# Fitting a nanobody to a DUF192 protein

Let us begin with a glutamate. It lay on the target near a cluster of isoleucines, a negative charge in oily company, and an arginine from the starting nanobody reached in to meet it. The target was a DUF192 domain-containing protein from a Candidatus Woesearchaeota archaeon, possibly just one domain of it.

The target sequence was: MITNETKSKVLAKDVIICDNVWLSMRGLMFRKELQKGQALLIDLHKDRSAGIHMFFVNFPIDVIWLNSEKLVVESIEDVKPFTLKDPKKFARYILELPKGTLKQKPVSFGDRFTFGLR

The starting nanobody was: QVQLQESGGGLVQAGGSLRLSCAASGYPIDDSVTGWYRQAPGKEREFVAAIGTAGVTKYADSVKGRFTISRDNAKNTVYLQMNSLKPEDTAVYYCAAAPRNLPRDYYWGQGTQVTVSS

Modelled complex:
């Protein structure tokens, strides 16, 4: 479960975790479109340059970057298939969500997230 | 050190053909996703074609049937064969690669100019 604690909003209940190099590279490649309540969470294990690519991701997504304290540092709505987004800030976590999630549940710089692992 | 070197651009008349090359160093091209992008003056960079690690290809609708992406693993090089060129294909063409062992990182080449005259 992924929650914006600052705004008291649950963003996802069904989370795919990518915490190794191969899973993080692959991400959403060749997967079916994320459904409402689903998310993919990439953990890079430290704050670093955290660009994204949409190679072979055939649906748009919303993206949130979080630092090691799980604070929002950047977000982008409606990232299109086969686009590349250069990182602007260091992040540890990349949260990939269905298109439209951020329209309904907006985030602000510095919002604090929690990840429910159970 | 990952590097990408594009070549094969130039001036060509409408209806003509060009073959672009993207030579990779620092990683095996067959262990990455490689794409071609283009940027016309005053426009955003747009997707053209991509080839995946298993050889799956994807093309933008505007180039389907005219452009072919391929790979030569022995030369560590990806090609873009461009046939039936139109003036609207005029752009700087960039290759980009996402190596499998580098999560969410990607690399750009320097670009090669393609100019299609009427």
């Amino acid at each position: 479960m992924i929650t914006n604690e600052t705004k008291s909003k649950v963003l996802a209940k069904d989370v795919i975790i990518c915490d190794n190099v191969w899973l993080s590279m692959r991400g959403l490649m060749f997967r079916k479109e994320l459904q409402k309540g689903q998310a993919l969470l990439i953990d890079l294990h430290k704050d670093r340059s955290a660009g994204i690519h949409m190679f072979f991701v055939n649906f748009p997504i919303d993206v949130i970057w979080l630092n090691s304290e799980k604070l929002v540092v950047e977000s982008i709505e409606d990232v299109k298939p086969f686009t590349l987004k250069d990182p602007k800030k260091f992040a540890r976590y990349i949260l990939e969500l269905p298109k439209g999630t951020l329209k309904q549940k907006p985030v602000s710089f510095g919002d604090r997230f929690t990840f429910g692992l159970r | 050190q990952v590097q990408l070197q594009e070549s094969g651009g130039g001036l060509v008349q409408a209806g003509g053909s060009l073959r672009l090359s993207c030579a990779a160093s620092g990683y095996p091209i067959d262990d990455s996703v490689t794409g071609w992008y283009r940027q016309a003056p005053g426009k955003e960079r747009e997707f053209v074609a991509a080839i995946g690690t298993a050889g799956v290809t994807k093309y933008a609708d505007s180039v389907k049937g005219r452009f072919t992406i391929s790979r030569d693993n022995a030369k560590n090089t990806v090609y873009l064969q461009m046939n039936s060129l139109k003036p609207e294909d005029t752009a700087v063409y960039y290759c980009a690669a996402a190596p499998r062992n580098l999560p969410r990182d990607y690399y750009w080449g320097q670009g090669t100019q393609v100019t299609v005259s009427s």

Every structure and binding effect here was inferred by computation, and none was measured. Residues are numbered sequentially along each chain, without an antibody numbering scheme.

That glutamate was Glu96, and its partner was Arg104 in the binder's CDR3 loop. The same loop touched a target helix carrying Val21, Trp22, Ser24 and Met25. Elsewhere, CDR1, CDR2 and the framework covered a hydrophobic patch formed by the target's Phe55, Phe56, Phe82 and Leu84. Each design was made from, and compared with, the best one so far, which I will call the reference.

## 1. N101S and L102N

Together, the CDR3 substitutions N101S and L102N were predicted to weaken binding. The binder's Asn101 and Leu102 had only grazed the target's Val21, yet the variant could not be placed reliably. Such light contacts did not explain the result, and the starting nanobody remained the reference.

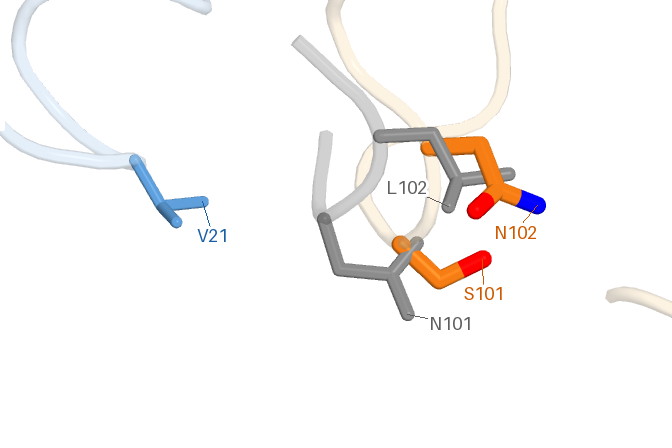
N101S and L102N are shown near the target's Val21, with old side chains in gray, new ones in orange and target residues in blue. Throughout, dashed lines are the polar contacts of just the one model drawn; the text goes by what most predictions agree on, which may be fewer bonds.

## 2. P103W and R104T

The pairing of P103W with R104T was computed to be unfavorable. In CDR3, Pro103 had rested against the target's Val21 and Ser24. Arg104 had hydrogen-bonded to the Ser24 backbone, lain along the target's Ile42 and Ile94, and formed the salt bridge with Glu96. No dependable pose emerged afterward. Threonine is short and uncharged, so losing the bridge was a plausible cause, although the bulky tryptophan may also have mattered.

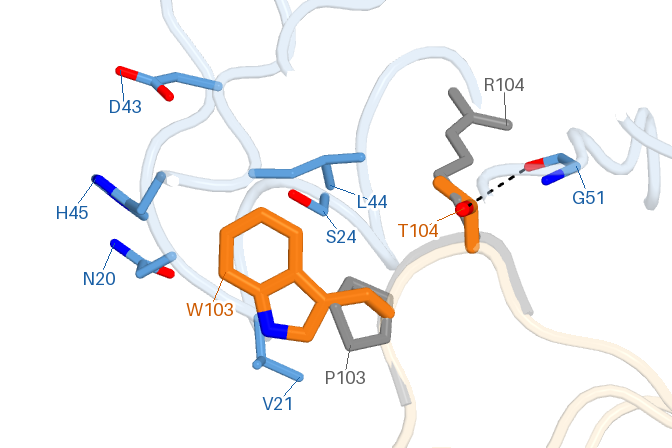
P103W and R104T appear with target residues including Val21, Ser24 and Leu44.

## 3. V33P

With V33P in CDR1, the nanobody was more likely to bind, by the model. Proline sat against the target's Phe55 and Phe56 just as valine had, while the binder's Arg104 lost its hydrogen bond to the target's Ser24 backbone. The contacts therefore offered no clear explanation. Proline rings often sit well on aromatic faces, and this one may also have steadied the loop. This design became the reference.

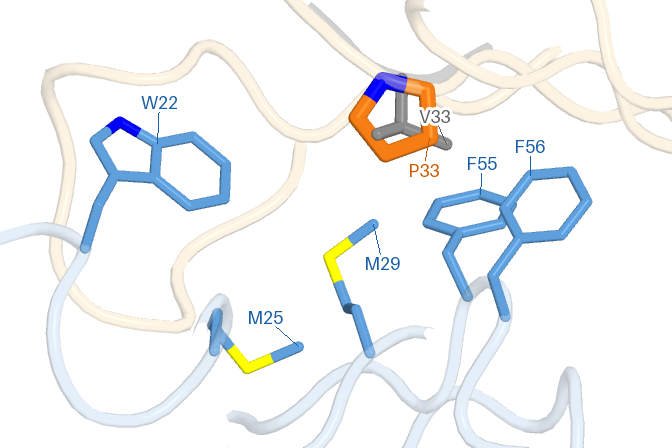
V33P is shown with target residues including Met29, Phe55 and Phe56.

## 4. K58L

K58L, in CDR2, was predicted to weaken binding greatly. The binder's Lys58 had leaned on the target's Phe82, and you might expect leucine to suit an aromatic neighbor, but the model found no convincing arrangement for the complex. Perhaps lysine's flexible stem could lie along the ring with its charge in water, in a way that branched leucine could not copy.

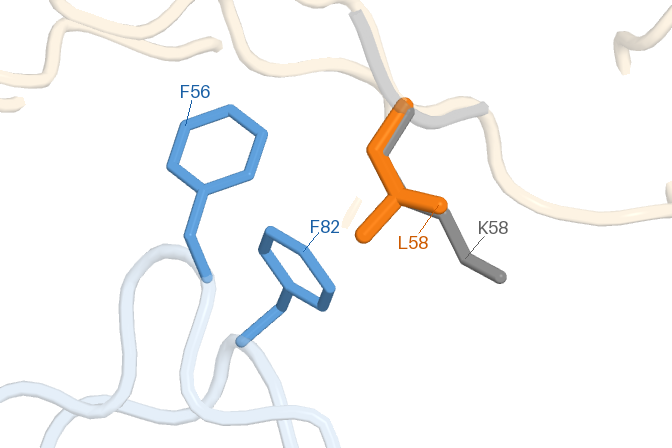
K58L is laid onto the earlier design's pose, beside the target's Phe56 and Phe82.

## 5. D105Y

The CDR3 substitution D105Y was computed to be strongly unfavorable. The binder's Asp105 had made a salt bridge with the target's Arg48, and the tyrosine variant had no trustworthy pose. The change removed a charge and added a large ring at once, and this design alone could not separate those effects.

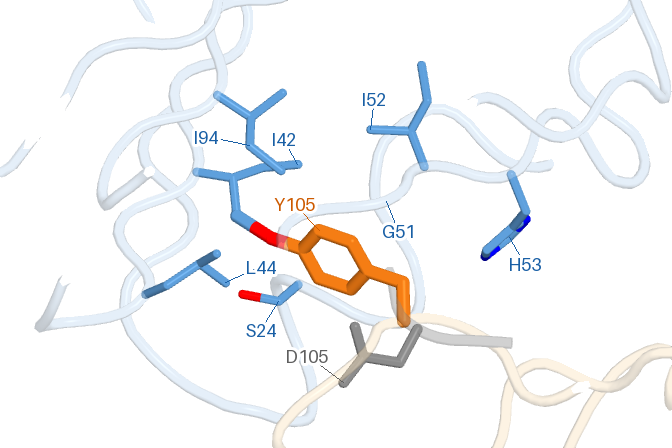
D105Y appears among target residues including Gly51, Ile52 and His53.

## 6. A96Y

A96Y left the nanobody far less likely to bind, by the model. At the base of CDR3, Ala96 had been just within reach of the target's Phe55 and Leu84. With tyrosine there, the complex could not be modelled with confidence. One reading is that the ring had nowhere to go, since a light contact need not mean spare room.

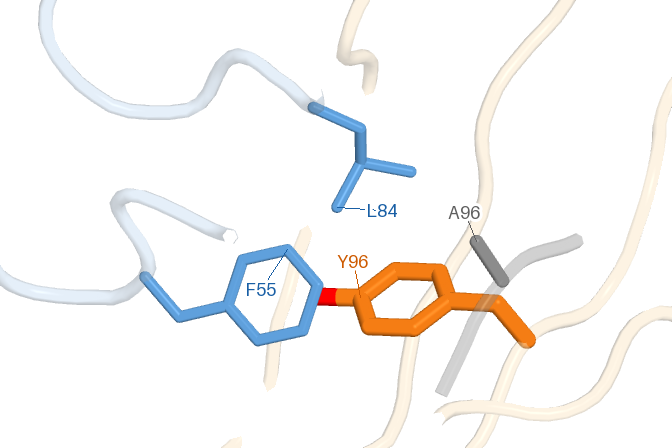
A96Y is shown beside the target's Phe55 and Leu84.

## 7. G35I and L102F

Combining G35I in CDR1 with L102F in CDR3 was predicted to weaken binding. Ile35 engaged the target's Phe55 and Phe82, where glycine had only skimmed Phe55. Phe102 spread over the target's Asn20, Val21, Ser24, Leu44 and His45, where leucine had merely brushed Val21, and the binder's Pro103 reached the target's Arg48.

However, the binder's Pro33 and Ala50 both came away from Phe55. The added bulk may have displaced better packing than it supplied, though neither substitution was tested alone.

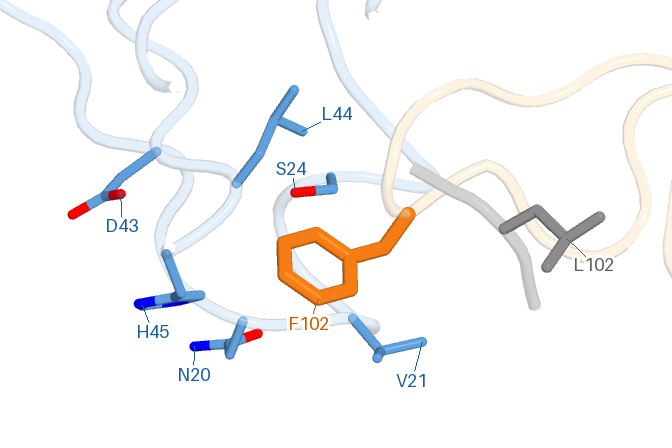
L102F appears with target residues including Asn20, Val21, Leu44 and His45.

## 8. P103G

P103G was computed to be favorable. In the reference, this CDR3 proline had pressed against the target's Val21 and Leu44, whereas glycine made only glancing contact with Val21, Ser24, Met25 and His53. Its neighbors settled in, with the binder's Arg104 against the target's Ser24 and Asp105 against the target's Gly51.

There were apparent costs, as Asp105 gave up its bridge to the target's Arg48 and approached the like charge of the target's Asp86. Glycine's small size and backbone freedom may have let the loop fit well enough to outweigh them. The reference now carried V33P and P103G.

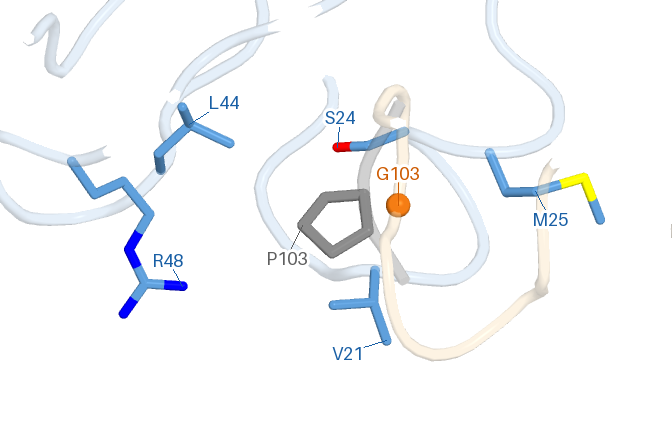
P103G is shown with the target's Val21, Ser24, Met25, Leu44 and Arg48.

## 9. P99W and G103I

A design with P99W and G103I was much less likely to bind, by the model. In CDR3, Pro99 had lightly touched the target's Met25, and tryptophan found no lasting partner. Ile103 gained firmer contact than glycine, with the target's Ser24, Ile42 and Leu44, but the packing that the binder's Arg104 and Asp105 had just acquired disappeared. That fitted the idea that position 103 should stay small, although the tryptophan could have shared the blame.

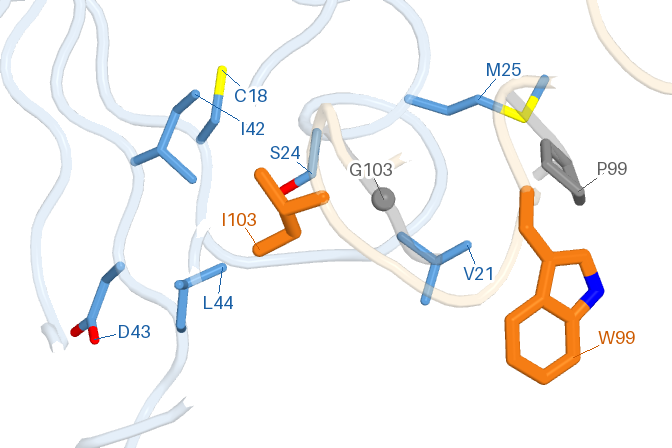
G103I and P99W appear with target residues including Ser24, Met25, Ile42 and Leu44.

## 10. R104K and Y106D

R104K together with Y106D was predicted to weaken binding sharply. By now the binder's Arg104 lay against the target's Ser24, Ile42 and Ile52, hydrogen-bonded to the His53 backbone and paired with Glu96. The binder's Tyr106 lay between two target loops, touching Gly51 through His53 and Leu84 through Asp86.

The variant gave no reliable pose. Lysine keeps the charge but lacks arginine's broad hydrogen-bonding head, and aspartate trades a ring for a charge that Asp86 might repel. Either could have been responsible.

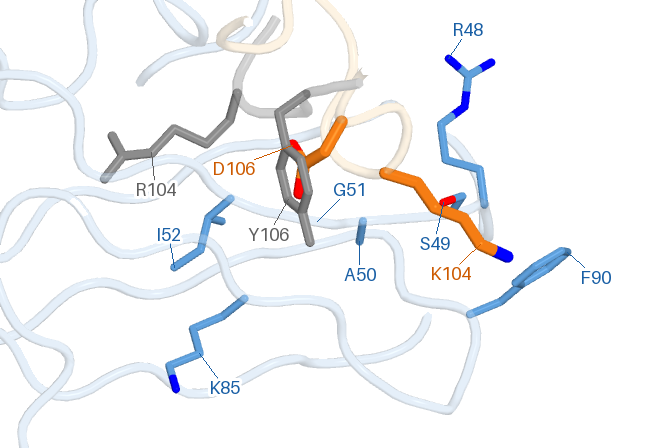
R104K and Y106D are laid onto the earlier design's pose, near target residues including Gly51, Ile52 and Lys85.

## 11. R100M

On its own, R100M was computed to be unfavorable. Arg100 in CDR3 had covered the target's Trp22 and Met25, and methionine kept only Met25. The binder's Arg104 also lost its main-chain hydrogen bond with the target's His53, and the design fell behind despite new polar contacts to the target's Arg48 and Lys85. Arginine's flat, positive end is well suited to a tryptophan ring, which may be what methionine lacked.

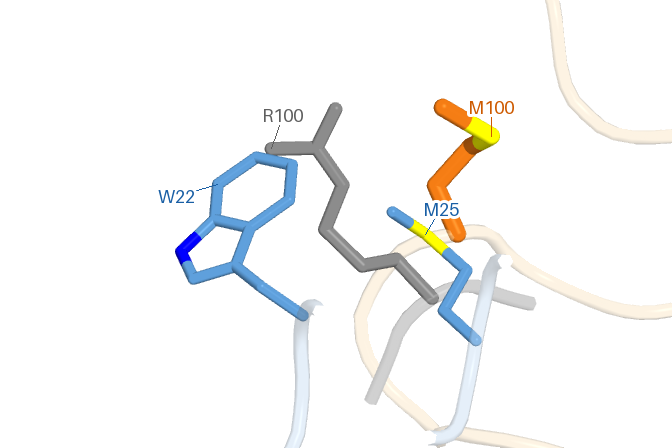
R100M is shown beside the target's Trp22 and Met25.

## 12. R104N

R104N made the nanobody far less likely to bind, by the model. Asparagine still touched the target's Ile42 and Ile52, but the salt bridge with Glu96 became a hydrogen bond, and the contacts with Ser24 and the His53 backbone were gone. A restored bridge from the binder's Asp105 to the target's Arg48 did not compensate. Here position 104 changed alone, and the result suggested that this pocket favored arginine's combination of reach, charge and hydrogen bonding.

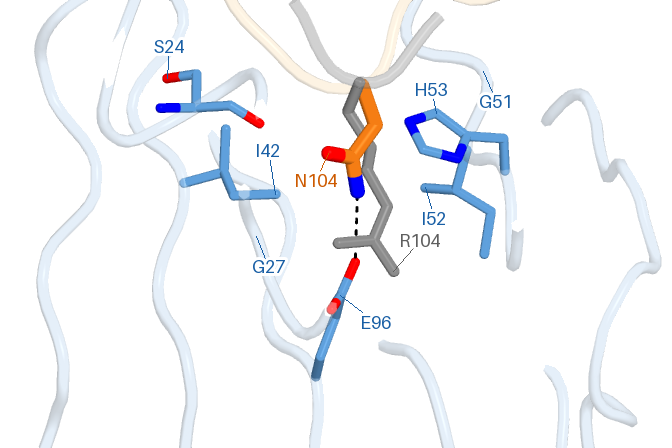
R104N appears with target residues including Ile42, Ile52, His53 and Glu96.

## 13. N101R and Y106I

The substitutions N101R and Y106I were predicted to weaken binding. Arginine at binder position 101 only brushed the target's Val21, as asparagine had. Ile106 held on to the target's Gly51, Ile52 and Leu84 but no longer reached His53, Lys85 or Asp86. The binder's Arg104 also exchanged its main-chain bond to His53 for bonds to the target's Gly51 and Ser24. A short, branched side chain may have spanned the two loops less well than a ring, though Arg101 could not be ruled out.

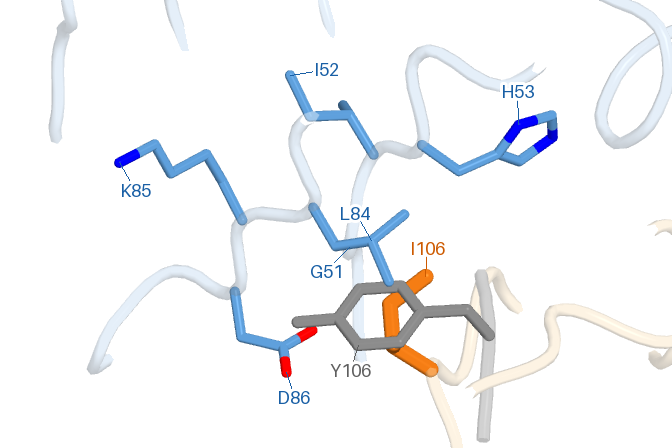
Y106I is shown with the target's Gly51 through His53 and Leu84 through Asp86.

## 14. N101E and Y106F

N101E combined with Y106F was predicted to strengthen binding. The binder's Glu101 stayed at the fringe, hardly meeting the target's Val21. Phe106 kept all of tyrosine's target partners except Asp86. Next door, the binder's Asp105 gained a hydrogen bond to the target's Gly51 backbone and no longer sat close to Asp86.

Keeping the ring while easing that repulsion was a plausible explanation, but the credit belonged to the pair. Both substitutions joined V33P and P103G in the reference.

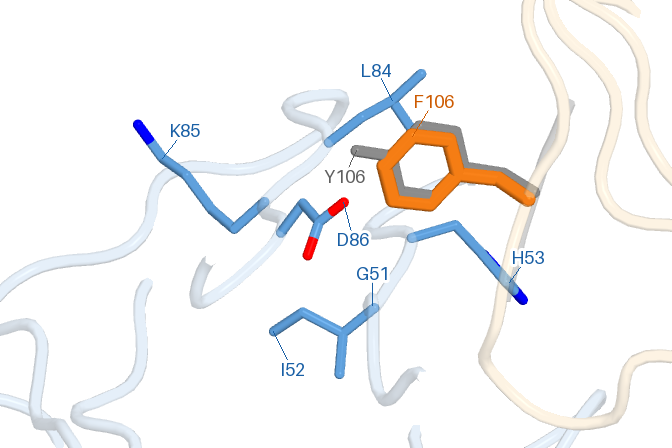
Y106F appears with target residues including Ile52, His53, Leu84 and Asp86.

## 15. D105G

D105G left predicted binding essentially unchanged. The binder's Asp105 had hydrogen-bonded to the target's Ser49 and the Gly51 backbone, while glycine only skimmed Gly51 and His53. Those bonds may have been worth little more than the bonds to water they replaced. Looking back, D105Y probably suffered more from bulk than from lost charge, although its reference was different. Asp105 was retained.

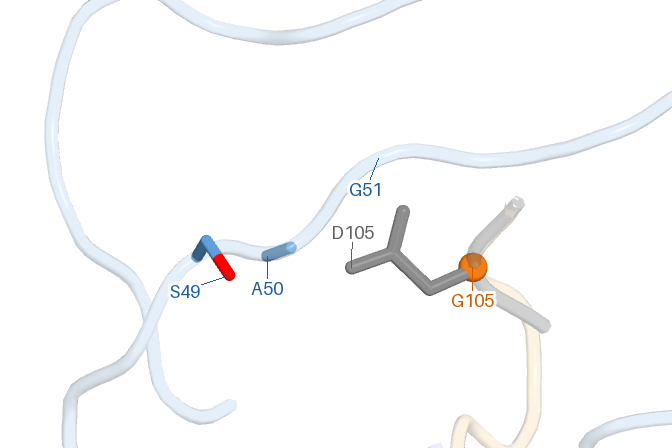
D105G is shown beside the target's Ser49, Ala50 and Gly51.

## 16. R100N and G103P

Pairing R100N with G103P was computed to be unfavorable. The binder's Asn100 kept the target's Met25 but lost Trp22, and the restored proline pressed on Ser24 and Met25. The binder's Arg104 gained the target's Ile94 but lost Ile52 and its main-chain bond to His53, while Asp105 traded its Gly51 hydrogen bond for the Arg48 bridge. Both substitutions may have contributed, given the earlier results at these positions.

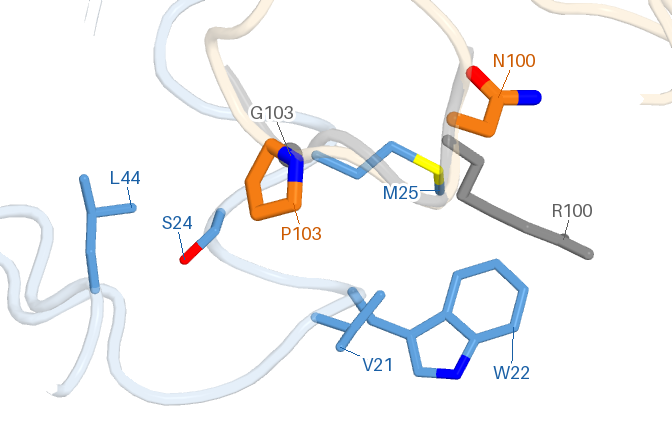
G103P and R100N appear with target residues including Trp22, Ser24 and Met25.

## 17. R100L

With R100L, the nanobody was less likely to bind, by the model. Leucine lost the target's Trp22 and scarcely reached Met25, and the binder's Asp105 eased away from the target's Gly51. As with methionine, a hydrophobic side chain seemed a poor stand-in for arginine against this helix.

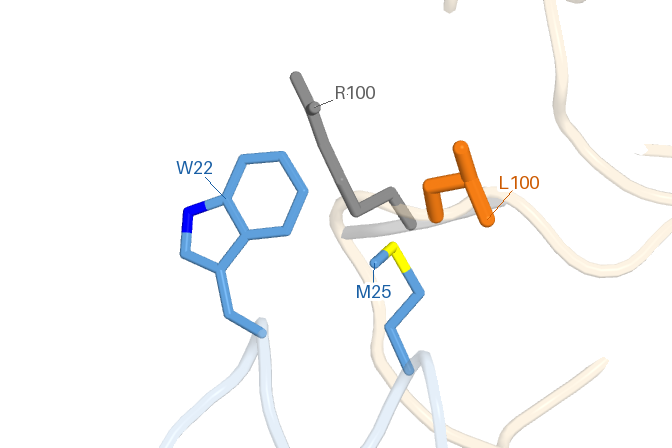
R100L is shown with the target's Trp22 and Met25.

## 18. F106W

F106W was predicted to weaken binding. The larger ring kept the target's Gly51, Ile52, Leu84 and Lys85 and reached Asp86, but it lost His53. The binder's Asp105 also lost its hydrogen bond to the Gly51 backbone. The space between these loops apparently suited phenylalanine's size better.

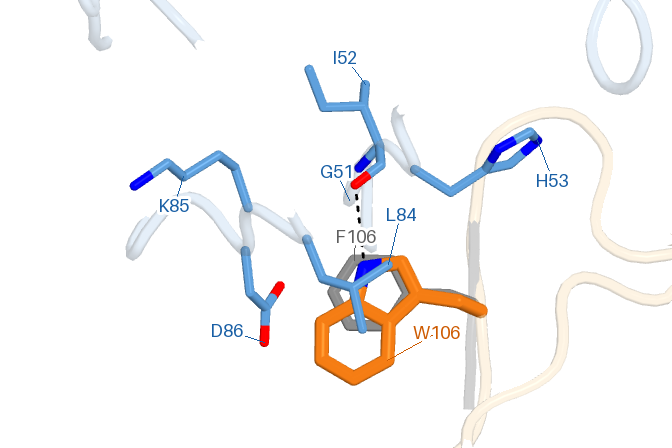
F106W appears with target residues including Gly51, His53, Lys85 and Asp86.

## 19. G52S and R100N

G52S with R100N was computed to be highly unfavorable. In CDR2, serine made fuller contact with the target's Phe56 than glycine had, while Asn100 again kept Met25 without Trp22. The binder's Ala98 came off the target's Phe55, and CDR3 lost hydrogen bonds to the target's His53 and Gly51, though it gained contact with Val21 and Arg48. Serine may have crowded the aromatic patch on top of the loss of arginine, but its effect was not isolated.

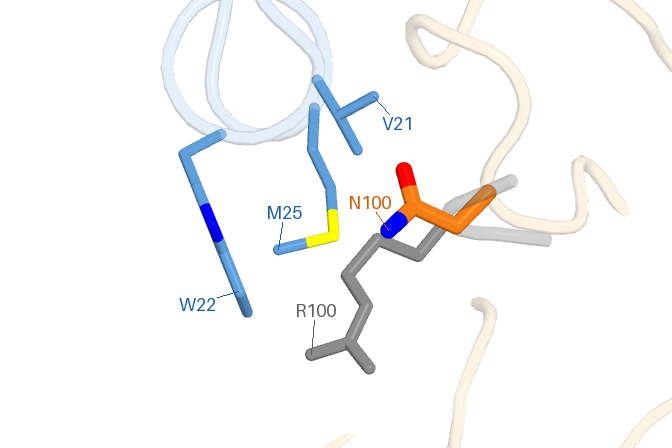
R100N is shown near the target's Val21, Trp22 and Met25.

## What this target wants from a binder

The best overall was design 14, carrying V33P, N101E, P103G and Y106F. By the model, it was far more likely to bind than the starting nanobody, and its interface was predicted with moderate confidence.

Its sequence was: QVQLQESGGGLVQAGGSLRLSCAASGYPIDDSPTGWYRQAPGKEREFVAAIGTAGVTKYADSVKGRFTISRDNAKNTVYLQMNSLKPEDTAVYYCAAAPRELGRDFYWGQGTQVTVSS

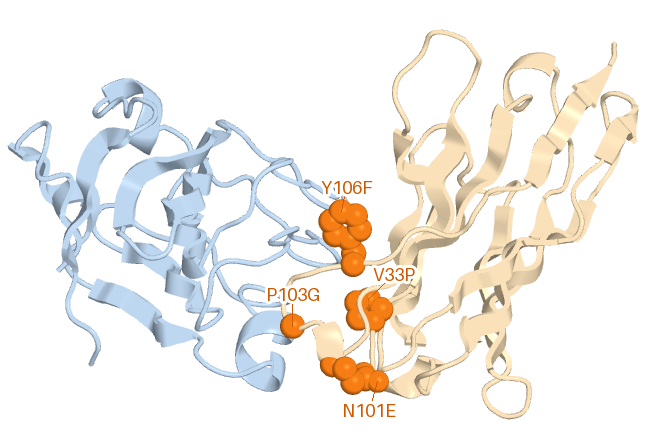
The whole final complex is shown with the target in pale blue, the binder in pale orange and the side chains that differ from the start as orange spheres.

This brings us back to the glutamate. The predictions favored arginine at binder position 104, lying along the target's Ile42 and Ile52, bonding to the His53 backbone and pairing with Glu96. They favored another arginine at 100, against the target's Trp22 and Met25. At 106 they favored a single aromatic ring between the target's loops, with phenylalanine doing best in the company of Glu101. Glycine was preferred at 103, and position 105 accepted aspartate or glycine.

Over the target's hydrophobic patch, the favored binder placed Pro33, Ala50, Val56, Lys58 and Ala98 alongside the framework aromatics Tyr37, Phe47 and Trp108. Of these, only positions 33 and 58 were varied, with proline preferred to valine and lysine to leucine.

The predictions argued against replacing either arginine, against tyrosine at 96 or 105, and against tryptophan at 106. More broadly, they favored a CDR3 with room to seat its main side chains, and designs that gained local contact through bulk tended to lose contacts elsewhere.